Engineer: What surface of the target does this binder cover?

Analyst: A patch of helices and loops on bacterial D,D-heptose 1,7-bisphosphate phosphatase, where hydrophobic side chains lie among several lysines. All the structures and binding changes here are computed predictions, not measurements.

Engineer: The target sequence is MKKQREILKTLNIDKTWTLFLDRDGVINRKIDGDYVRNWQQFEFLPKVLEALEILNNIFGKIIIVTNQRGIGRGLMTEKDLLDIHSNVLNILSDKKIKIDKIYYCPHDYEKEDCICRKPKIGMALQAKKDFPDIDFKKSIMVGDSISDIEFGNNASMISILIDESNSDIKSLYEFAILIKNKT

The starting 67-residue minibinder is RSEEEEQAFFDAFVAYYNAKLEEGKSEEFAKIFDANEAVEFFDKYWDDFDSPEALFEAFKESRLSKR

Predicted starting complex, target first:
């Protein structure tokens, strides 16, 4: 939406701000009709590492919040997910990029109710409990789906949709450049 | 109280919050829905209450009592 770029122009983002990121479709490439189940299937989207370097220098915290229904469906294990995230964090650490925490929802909504699957805000509330200095009014949620926008809105964050076709911001890298050019 | 007990209390509190969020938003309920205030209220007061339900009701009262 053209409106997102204009909203971002009005913000004075600094180290008191928190960035919330979806994982699939924002950091890594989605697998159509499937899940990223192991490290070999994980592929960073173009220029994501460069984007994260930029964003890490501007935001005080970067938090990942990801729905991982494949675990509840029995298609992968929690250990599989943690292995993927360990490899991601190792690569980021080598580039001096800090992710403060990764939150995930492992539940299958067809089998059980839960508090954490986006657009429910359990992962956001848990993040503020773990990091009390988080202020949702000084937070941005970046995602590639409507559930991410609703998640951000439900938590009173600024919500940003990235998408090749349906957004005026097409990638995490474009988002990062827009934020960098304001500072 | 233990960290495990606090987490269970928090999870139940969050479940009540989510349930109210799903009932839809009216002007009356807009005062309740402040995620910052919800977590801050939990952190300050959770140990003063015997149940997460009582805690959540107190949170609602604190938000609605401002008129």
């Amino acid at each position: 939406m053209k409106k997102q770029r204009e909203i971002l122009k009005t913000l004075n983002i600094d180290k008191t701000w928190t960035l919330f990121l979806d994982r699939d479709g924002v950091i890594n490439r989605k697998i159509d009709g499937d899940y990223v189940r192991n490290w070999q299937q994980f592929e960073f989207l173009p220029k994501v590492l460069e984007a994260l370097e930029i964003l890490n220098n501007i935001f005080g915290k970067i938090i990942i919040v990801t729905n991982q229904r494949g675990i509840g469906r029995g298609l992968m294990t929690e250990k599989d997910l943690l292995d993927i995230h360990s490899n991601v964090l190792n690569i980021l650490s080598d580039k001096k990029i800090k992710i403060d925490k990764i939150y995930y929802c492992p539940h299958d909504y067809e089998k059980e109710d839960c508090i954490c699957r986006k657009p429910k805000i359990g992962m956001a509330l848990q993040a503020k409990k773990d990091f009390p200095d988080i202020d949702f009014k000084k937070s941005i949620m970046v995602g590639d789906s409507i559930s991410d926008i609703e998640f951000g809105n439900n938590a009173s964050m600024i919500s940003i949709l990235i998408d090749e076709s349906n957004s005026d911001i097409k990638s995490l890298y474009e988002f990062a450049i827009l934020i960098k050019n304001k500072t | 109280r233990s960290e495990e007990e606090e987490q269970a209390f928090f999870d139940a509190f969050v479940a009540y919050y989510n349930a109210k969020l799903e009932e839809g938003k009216s002007e009356e309920f807009a005062k309740i829905f402040d995620a910052n205030e919800a977590v801050e209220f939990f952190d300050k007061y959770w140990d003063d209450f015997d149940s997460p339900e009582a805690l959540f009701e107190a949170f609602k009262e604190s938000r609605l009592s401002k008129r």

How do they meet?

Analyst: Mainly through binder helices 1 and 3. Every residue we discuss numbered above 100 is the target's; the others are the binder's.

Engineer: What happens with p.Asp11Gly, p.Tyr17Phe, p.Leu21Asp and p.Glu40Asp?

Analyst: Predicted affinity decreases. Asp40 keeps the salt bridge to Lys128 but loses glutamate's packing. In helix 1, positions 17 and 21 leave Ile121 and Asn154, and Gly11 only grazes Ile115. Phe33 reaches Ile121, but apparently cannot compensate.

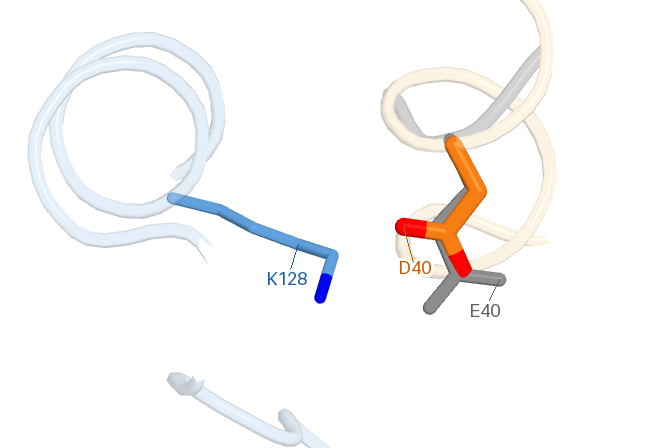
Binder edit p.Glu40Asp beside Lys128, with the old side chain gray, the new one orange and the target blue. The close-ups each come from a single predicted structure, whose polar contacts are dashed; only those that persist from model to model count as bonds in the text.

Engineer: And p.Gln7His, p.Leu21Tyr, p.Val39Glu and p.Glu40Tyr?

Analyst: The modelled interface deteriorates sharply, leaving no reliable pose. Val39 originally nestles against Leu125, Lys128 and Lys129, so a charge there may be costly to bury. Tyr40 also cannot form a salt bridge.

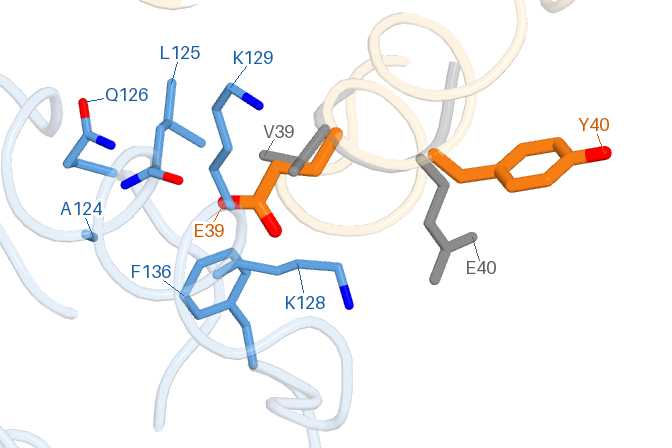
Edits p.Val39Glu and p.Glu40Tyr near Leu125, Lys128 and Lys129, overlaid on the earlier pose.

Engineer: What about p.Leu21Gln, p.Ala35Phe and p.Asn36Leu?

Analyst: This is a far poorer predicted binder, and its placement is uncertain. In helix 3, Asn36 hydrogen-bonds to Asp135 and the Phe136 backbone, which leucine's side chain cannot do. Phenylalanine may also crowd the spot where Ala35 meets Phe136.

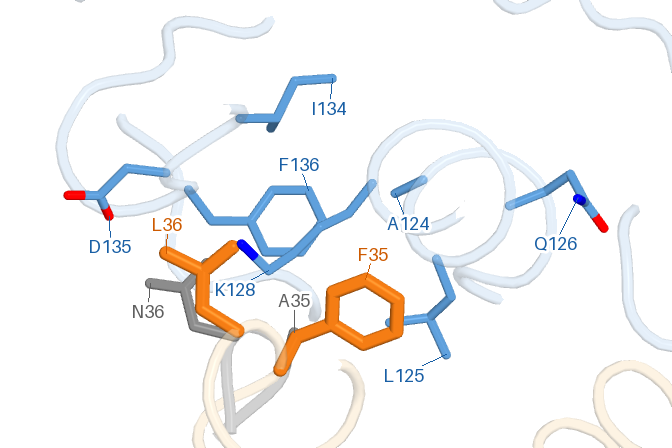
Edits p.Asn36Leu and p.Ala35Phe near Asp135 and Phe136, superimposed on the earlier pose.

Engineer: How do p.Glu3Pro, p.Glu37Asp and p.Asp43Thr fare?

Analyst: Predicted affinity is essentially unchanged, so the start remains the incumbent, our best so far. Positions 3 and 37 make no lasting target contact either way. Thr43 gives up a salt bridge to Lys129, suggesting that this pairing is dispensable.

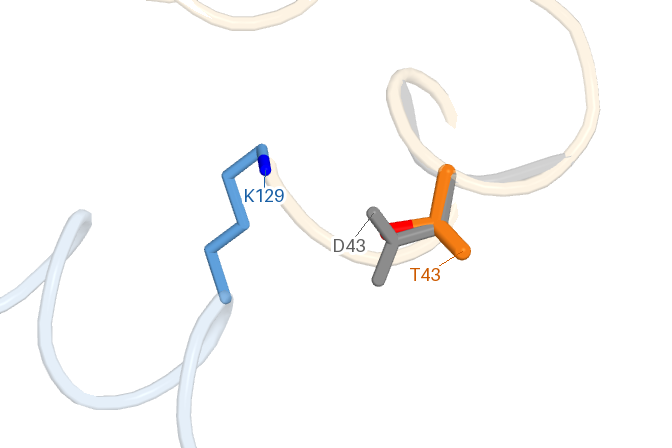
Edit p.Asp43Thr beside Lys129.

Engineer: What comes of p.Asn18Ser, p.Ala30Thr, p.Asp43Leu and p.Tyr45Glu?

Analyst: The modelled interface improves, and the new incumbent carries all four. Leu43 trades the Lys129 salt bridge for nonpolar contact with Pro132. Ser18 loses asparagine's hydrogen bond to the Ile115 backbone and just brushes Lys120. Thr30 skims Asn154 and Ser156, while position 45 stays off the target. Leucine is a plausible contributor, but no edit is isolated.

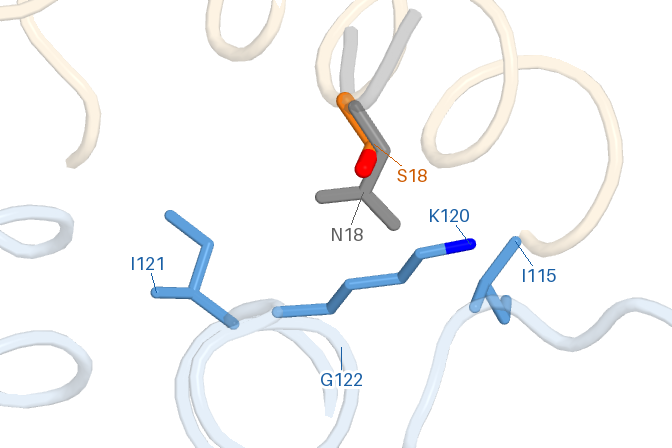
Edit p.Asn18Ser near Ile115, Lys120 and Ile121.

Engineer: Against that, what about p.Gln7His, p.Phe10Tyr, p.Asp11Asn and p.Ala35Lys?

Analyst: Predicted affinity falls steeply, with no trustworthy pose. In the incumbent, Gln7 hydrogen-bonds to Gln126, and Phe10 lies across Leu125, Gln126 and Lys129. Both contacts may be disturbed, and a long, charged Lys35 seems ill suited to Phe136.

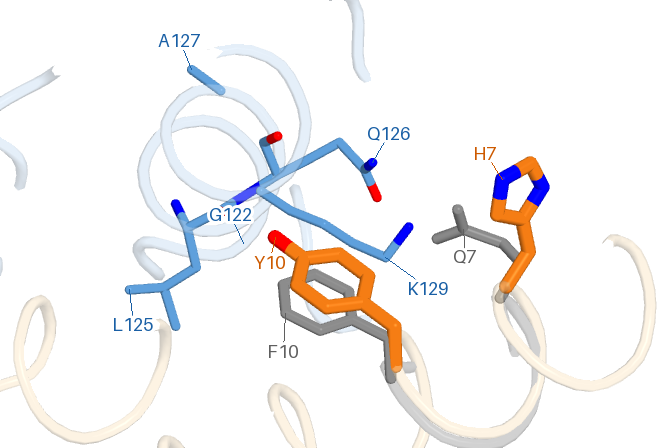
Edits p.Phe10Tyr and p.Gln7His near Leu125, Gln126 and Lys129, placed on the earlier pose.

Engineer: And p.Glu6Arg, p.Glu22Asp, p.Val39Tyr and p.Glu40Gln?

Analyst: The result is a much poorer predicted binder, whose pose is doubtful. Glu6, Glu22 and Glu40 pair with Lys129, Lys120 and Lys128, respectively. Reversing, shortening and neutralizing them probably weakens that charge matching, and tyrosine may overfill valine's space.

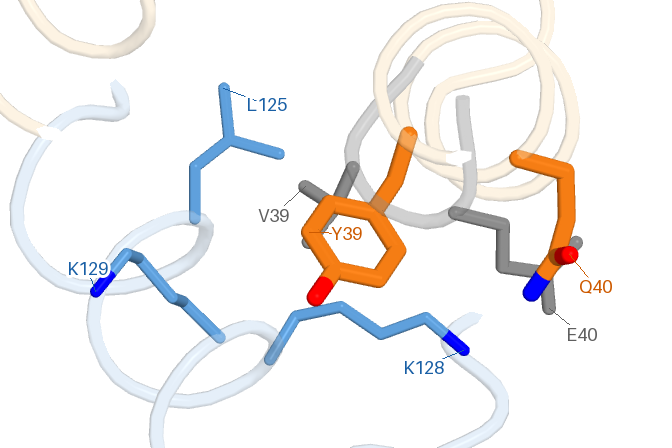
Edits p.Val39Tyr and p.Glu40Gln near Leu125, Lys128 and Lys129.

Engineer: What do p.Gln7Ala, p.Ser18Tyr and p.Glu40Lys do?

Analyst: They greatly decrease predicted affinity. Tyr18 gains contact with Ile115, Lys120 and Ile121, including a hydrogen bond to the Ile121 backbone. However, Ala7 loses the Gln126 hydrogen bond, and Lys40 leaves Lys128, presumably repelled. More contact at one site need not make a better design.

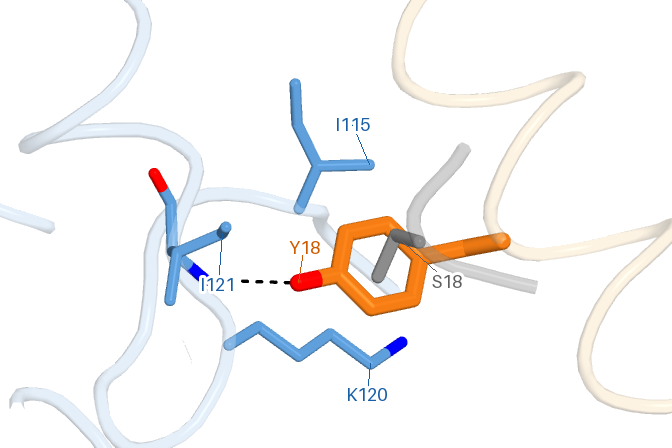
Edit p.Ser18Tyr beside Ile115, Lys120 and Ile121.

Engineer: How about p.Phe10Tyr, p.Ala15Ser and p.Phe42Trp?

Analyst: The modelled interface deteriorates. Tyr10 retains the ring's contacts and adds a hydrogen bond to the Leu125 backbone, while position 15 still grazes Ile115. Trp42 meets Lys129 more fully than phenylalanine, but Val39 loses that lysine. These contacts do not clearly explain the decline.

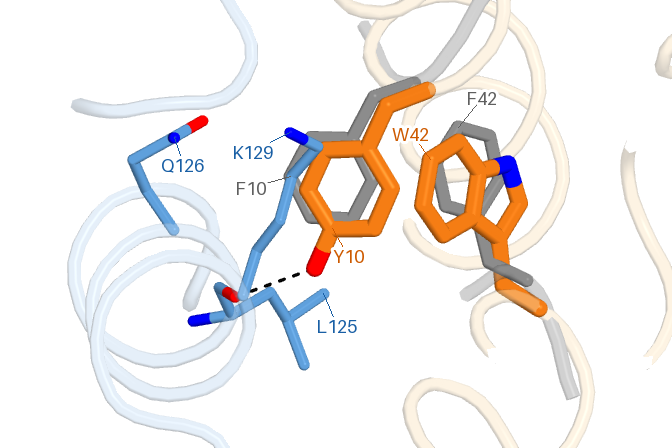
Edits p.Phe10Tyr and p.Phe42Trp beside Leu125, Gln126 and Lys129.

Engineer: What follows from p.Glu6Tyr, p.Gln7Tyr and p.Phe42Asp?

Analyst: A large decrease in predicted affinity, without a dependable pose. Tyr6 cannot keep the salt bridge to Lys129, and Tyr7 may be too bulky to hydrogen-bond to Gln126 as glutamine does. Phe42 hardly reaches the target, so aspartate might instead unsettle the binder's own packing.

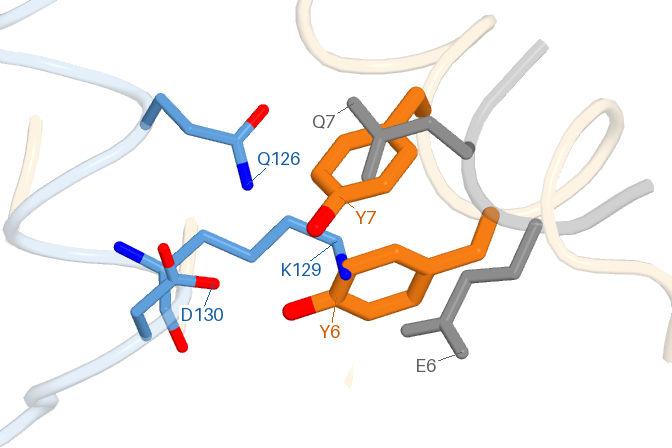
Edits p.Gln7Tyr and p.Glu6Tyr near Gln126 and Lys129, laid over the earlier pose.

Engineer: And p.Glu6Arg, p.Glu40Thr and p.Leu43Phe?

Analyst: The modelled interface deteriorates badly. Arg6 puts positive charge beside Lys129, and Thr40 loses the Lys128 salt bridge. Asn36 and Val39 also lose lysine contacts. Phe43 touches both Pro132 and Lys129, and Gln7 and residue 3, a glutamate, now engage Lys129, apparently without making up the loss.

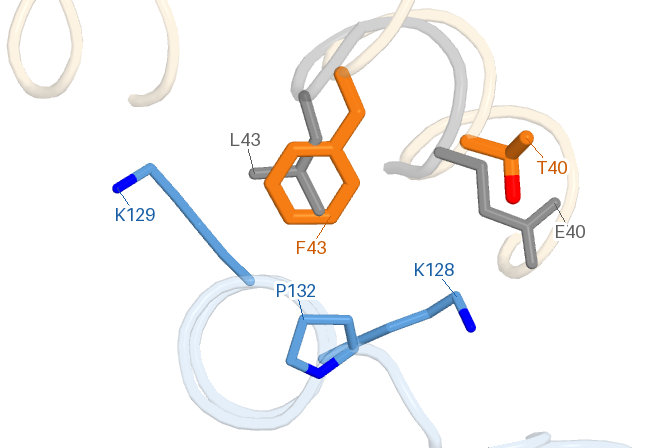
Edits p.Leu43Phe and p.Glu40Thr near Lys128, Lys129 and Pro132.

Engineer: What about p.Glu6Ala, p.Tyr17Asn, p.Leu21Ala and p.Glu22Lys?

Analyst: That variant is a far poorer predicted binder and cannot be placed with confidence. Tyr17 and Leu21 both cover Ile121 in the incumbent, and smaller replacements probably expose it. The acidic partners of Lys129 and Lys120 at positions 6 and 22 also disappear.

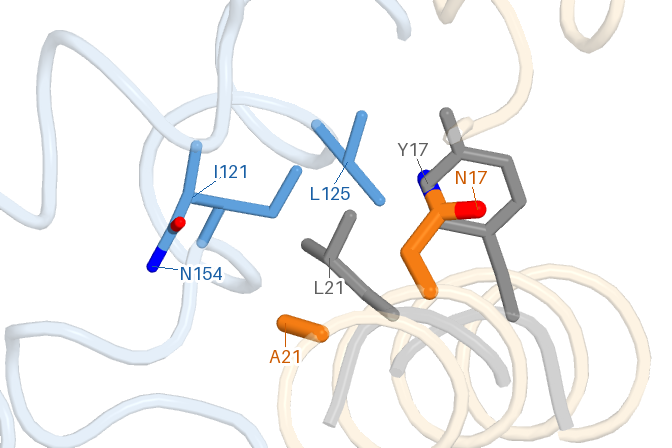
Edits p.Tyr17Asn and p.Leu21Ala near Ile121, Leu125 and Asn154, overlaid on the earlier pose.

Engineer: How do p.Phe10Tyr, p.Leu21Gln, p.Glu22Asp and p.Asp34Thr compare?

Analyst: Predicted affinity decreases markedly. Tyr10 again bonds to the Leu125 backbone, and Asp22 keeps the Lys120 salt bridge. But Gln21 swaps nonpolar contact with Ile121 for a hydrogen bond to the Asn154 backbone, and Thr34, in a loop, loses a salt bridge to Lys137. Those losses may outweigh the gains.

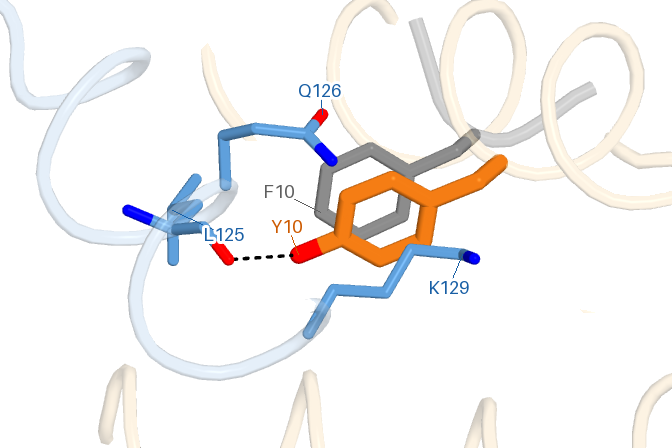
Edit p.Phe10Tyr beside Leu125, Gln126 and Lys129.

Engineer: And p.Leu21Met, p.Ser26Pro and p.Ala54Glu?

Analyst: They give a better predicted binder, which becomes the incumbent with all three. Met21 keeps a hydrophobic side chain on Ile121. In helix 2, Pro26 rests against Asn154, which serine only brushes, and Tyr17 now meets Leu125. Position 54 remains off the target. A closer fit may explain the gain, though the credit cannot be divided.

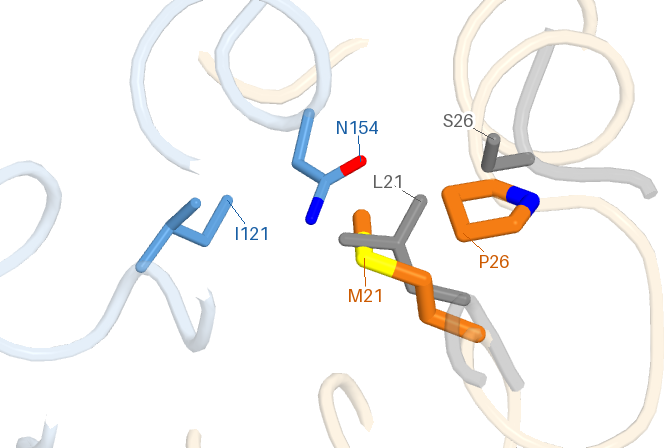
Edits p.Leu21Met and p.Ser26Pro beside Ile121 and Asn154.

Engineer: What happens with p.Tyr17Leu, p.Ser18Met, p.Asp34Ser and p.Asn36Ser?

Analyst: The modelled interface deteriorates severely. Met18 reaches Ile115 and Ile121, but Leu17 leaves Leu125 and Ser34 loses the Lys137 salt bridge. Ser36 still touches Phe136, yet seems too short for asparagine's hydrogen bonds. Pro26 and Ala35 lose their contacts too.

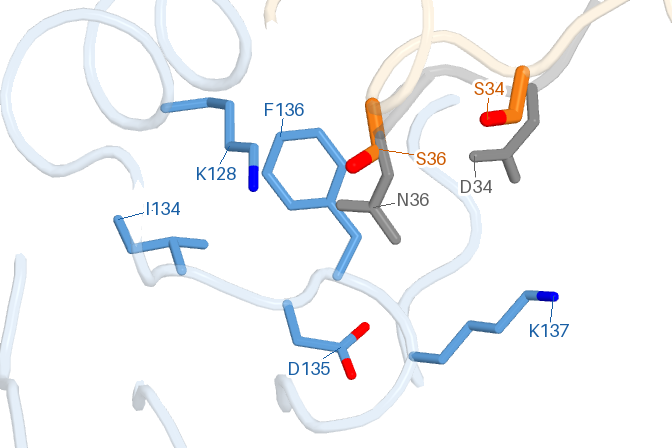
Edits p.Asn36Ser and p.Asp34Ser near Asp135, Phe136 and Lys137.

Engineer: And p.Ala15Arg, p.Tyr17Met and p.Thr30Ile?

Analyst: Predicted affinity drops substantially. Arg15 gains packing against Ile115, but Met17 scarcely reaches Leu125, Ile30 loses threonine's light contacts, and Pro26 leaves Asn154. The flexible methionine may be a poor substitute for tyrosine's ring.

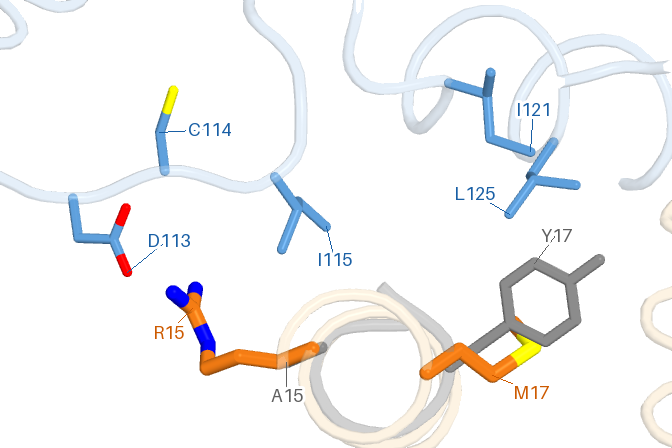
Edits p.Ala15Arg and p.Tyr17Met near Ile115, Ile121 and Leu125.

Engineer: Which design is best overall?

Analyst: The incumbent, with p.Asn18Ser, p.Leu21Met, p.Ser26Pro, p.Ala30Thr, p.Asp43Leu, p.Tyr45Glu and p.Ala54Glu. It is a better predicted binder than the start, with a confidently modelled interface. Its sequence is RSEEEEQAFFDAFVAYYSAKMEEGKPEEFTKIFDANEAVEFFLKEWDDFDSPEELFEAFKESRLSKR

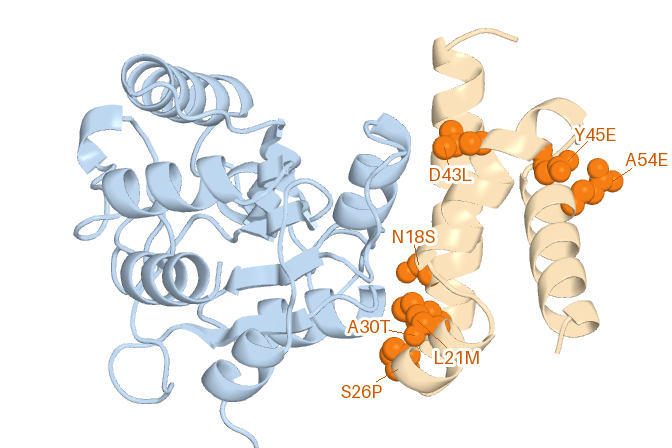
The final complex, with the target pale blue, the binder pale orange and side chains changed from the start as orange spheres.

Engineer: So what does this target want from a binder?

Analyst: The predictions favor a hydrophobic center ringed by acids. Binder Phe10, Val14, Tyr17, Met21 and Val39 cover target Ile115, Ile121 and Leu125, while Pro26, a small Ala35 and Leu43 fit Asn154, Phe136 and Pro132. Glu6, Glu22, Asp34 and Glu40 pair with Lys129, Lys120, Lys137 and Lys128. The amides of Gln7 and Asn36 supply hydrogen bonds to Gln126 and the loop holding Asp135 and Phe136.

Because edits come in groups, individual preferences remain inferences. Still, the predictions argue against removing or reversing those acids, replacing Tyr17 or Asn36, making position 21 polar, or putting bulk or charge at 35 and 39.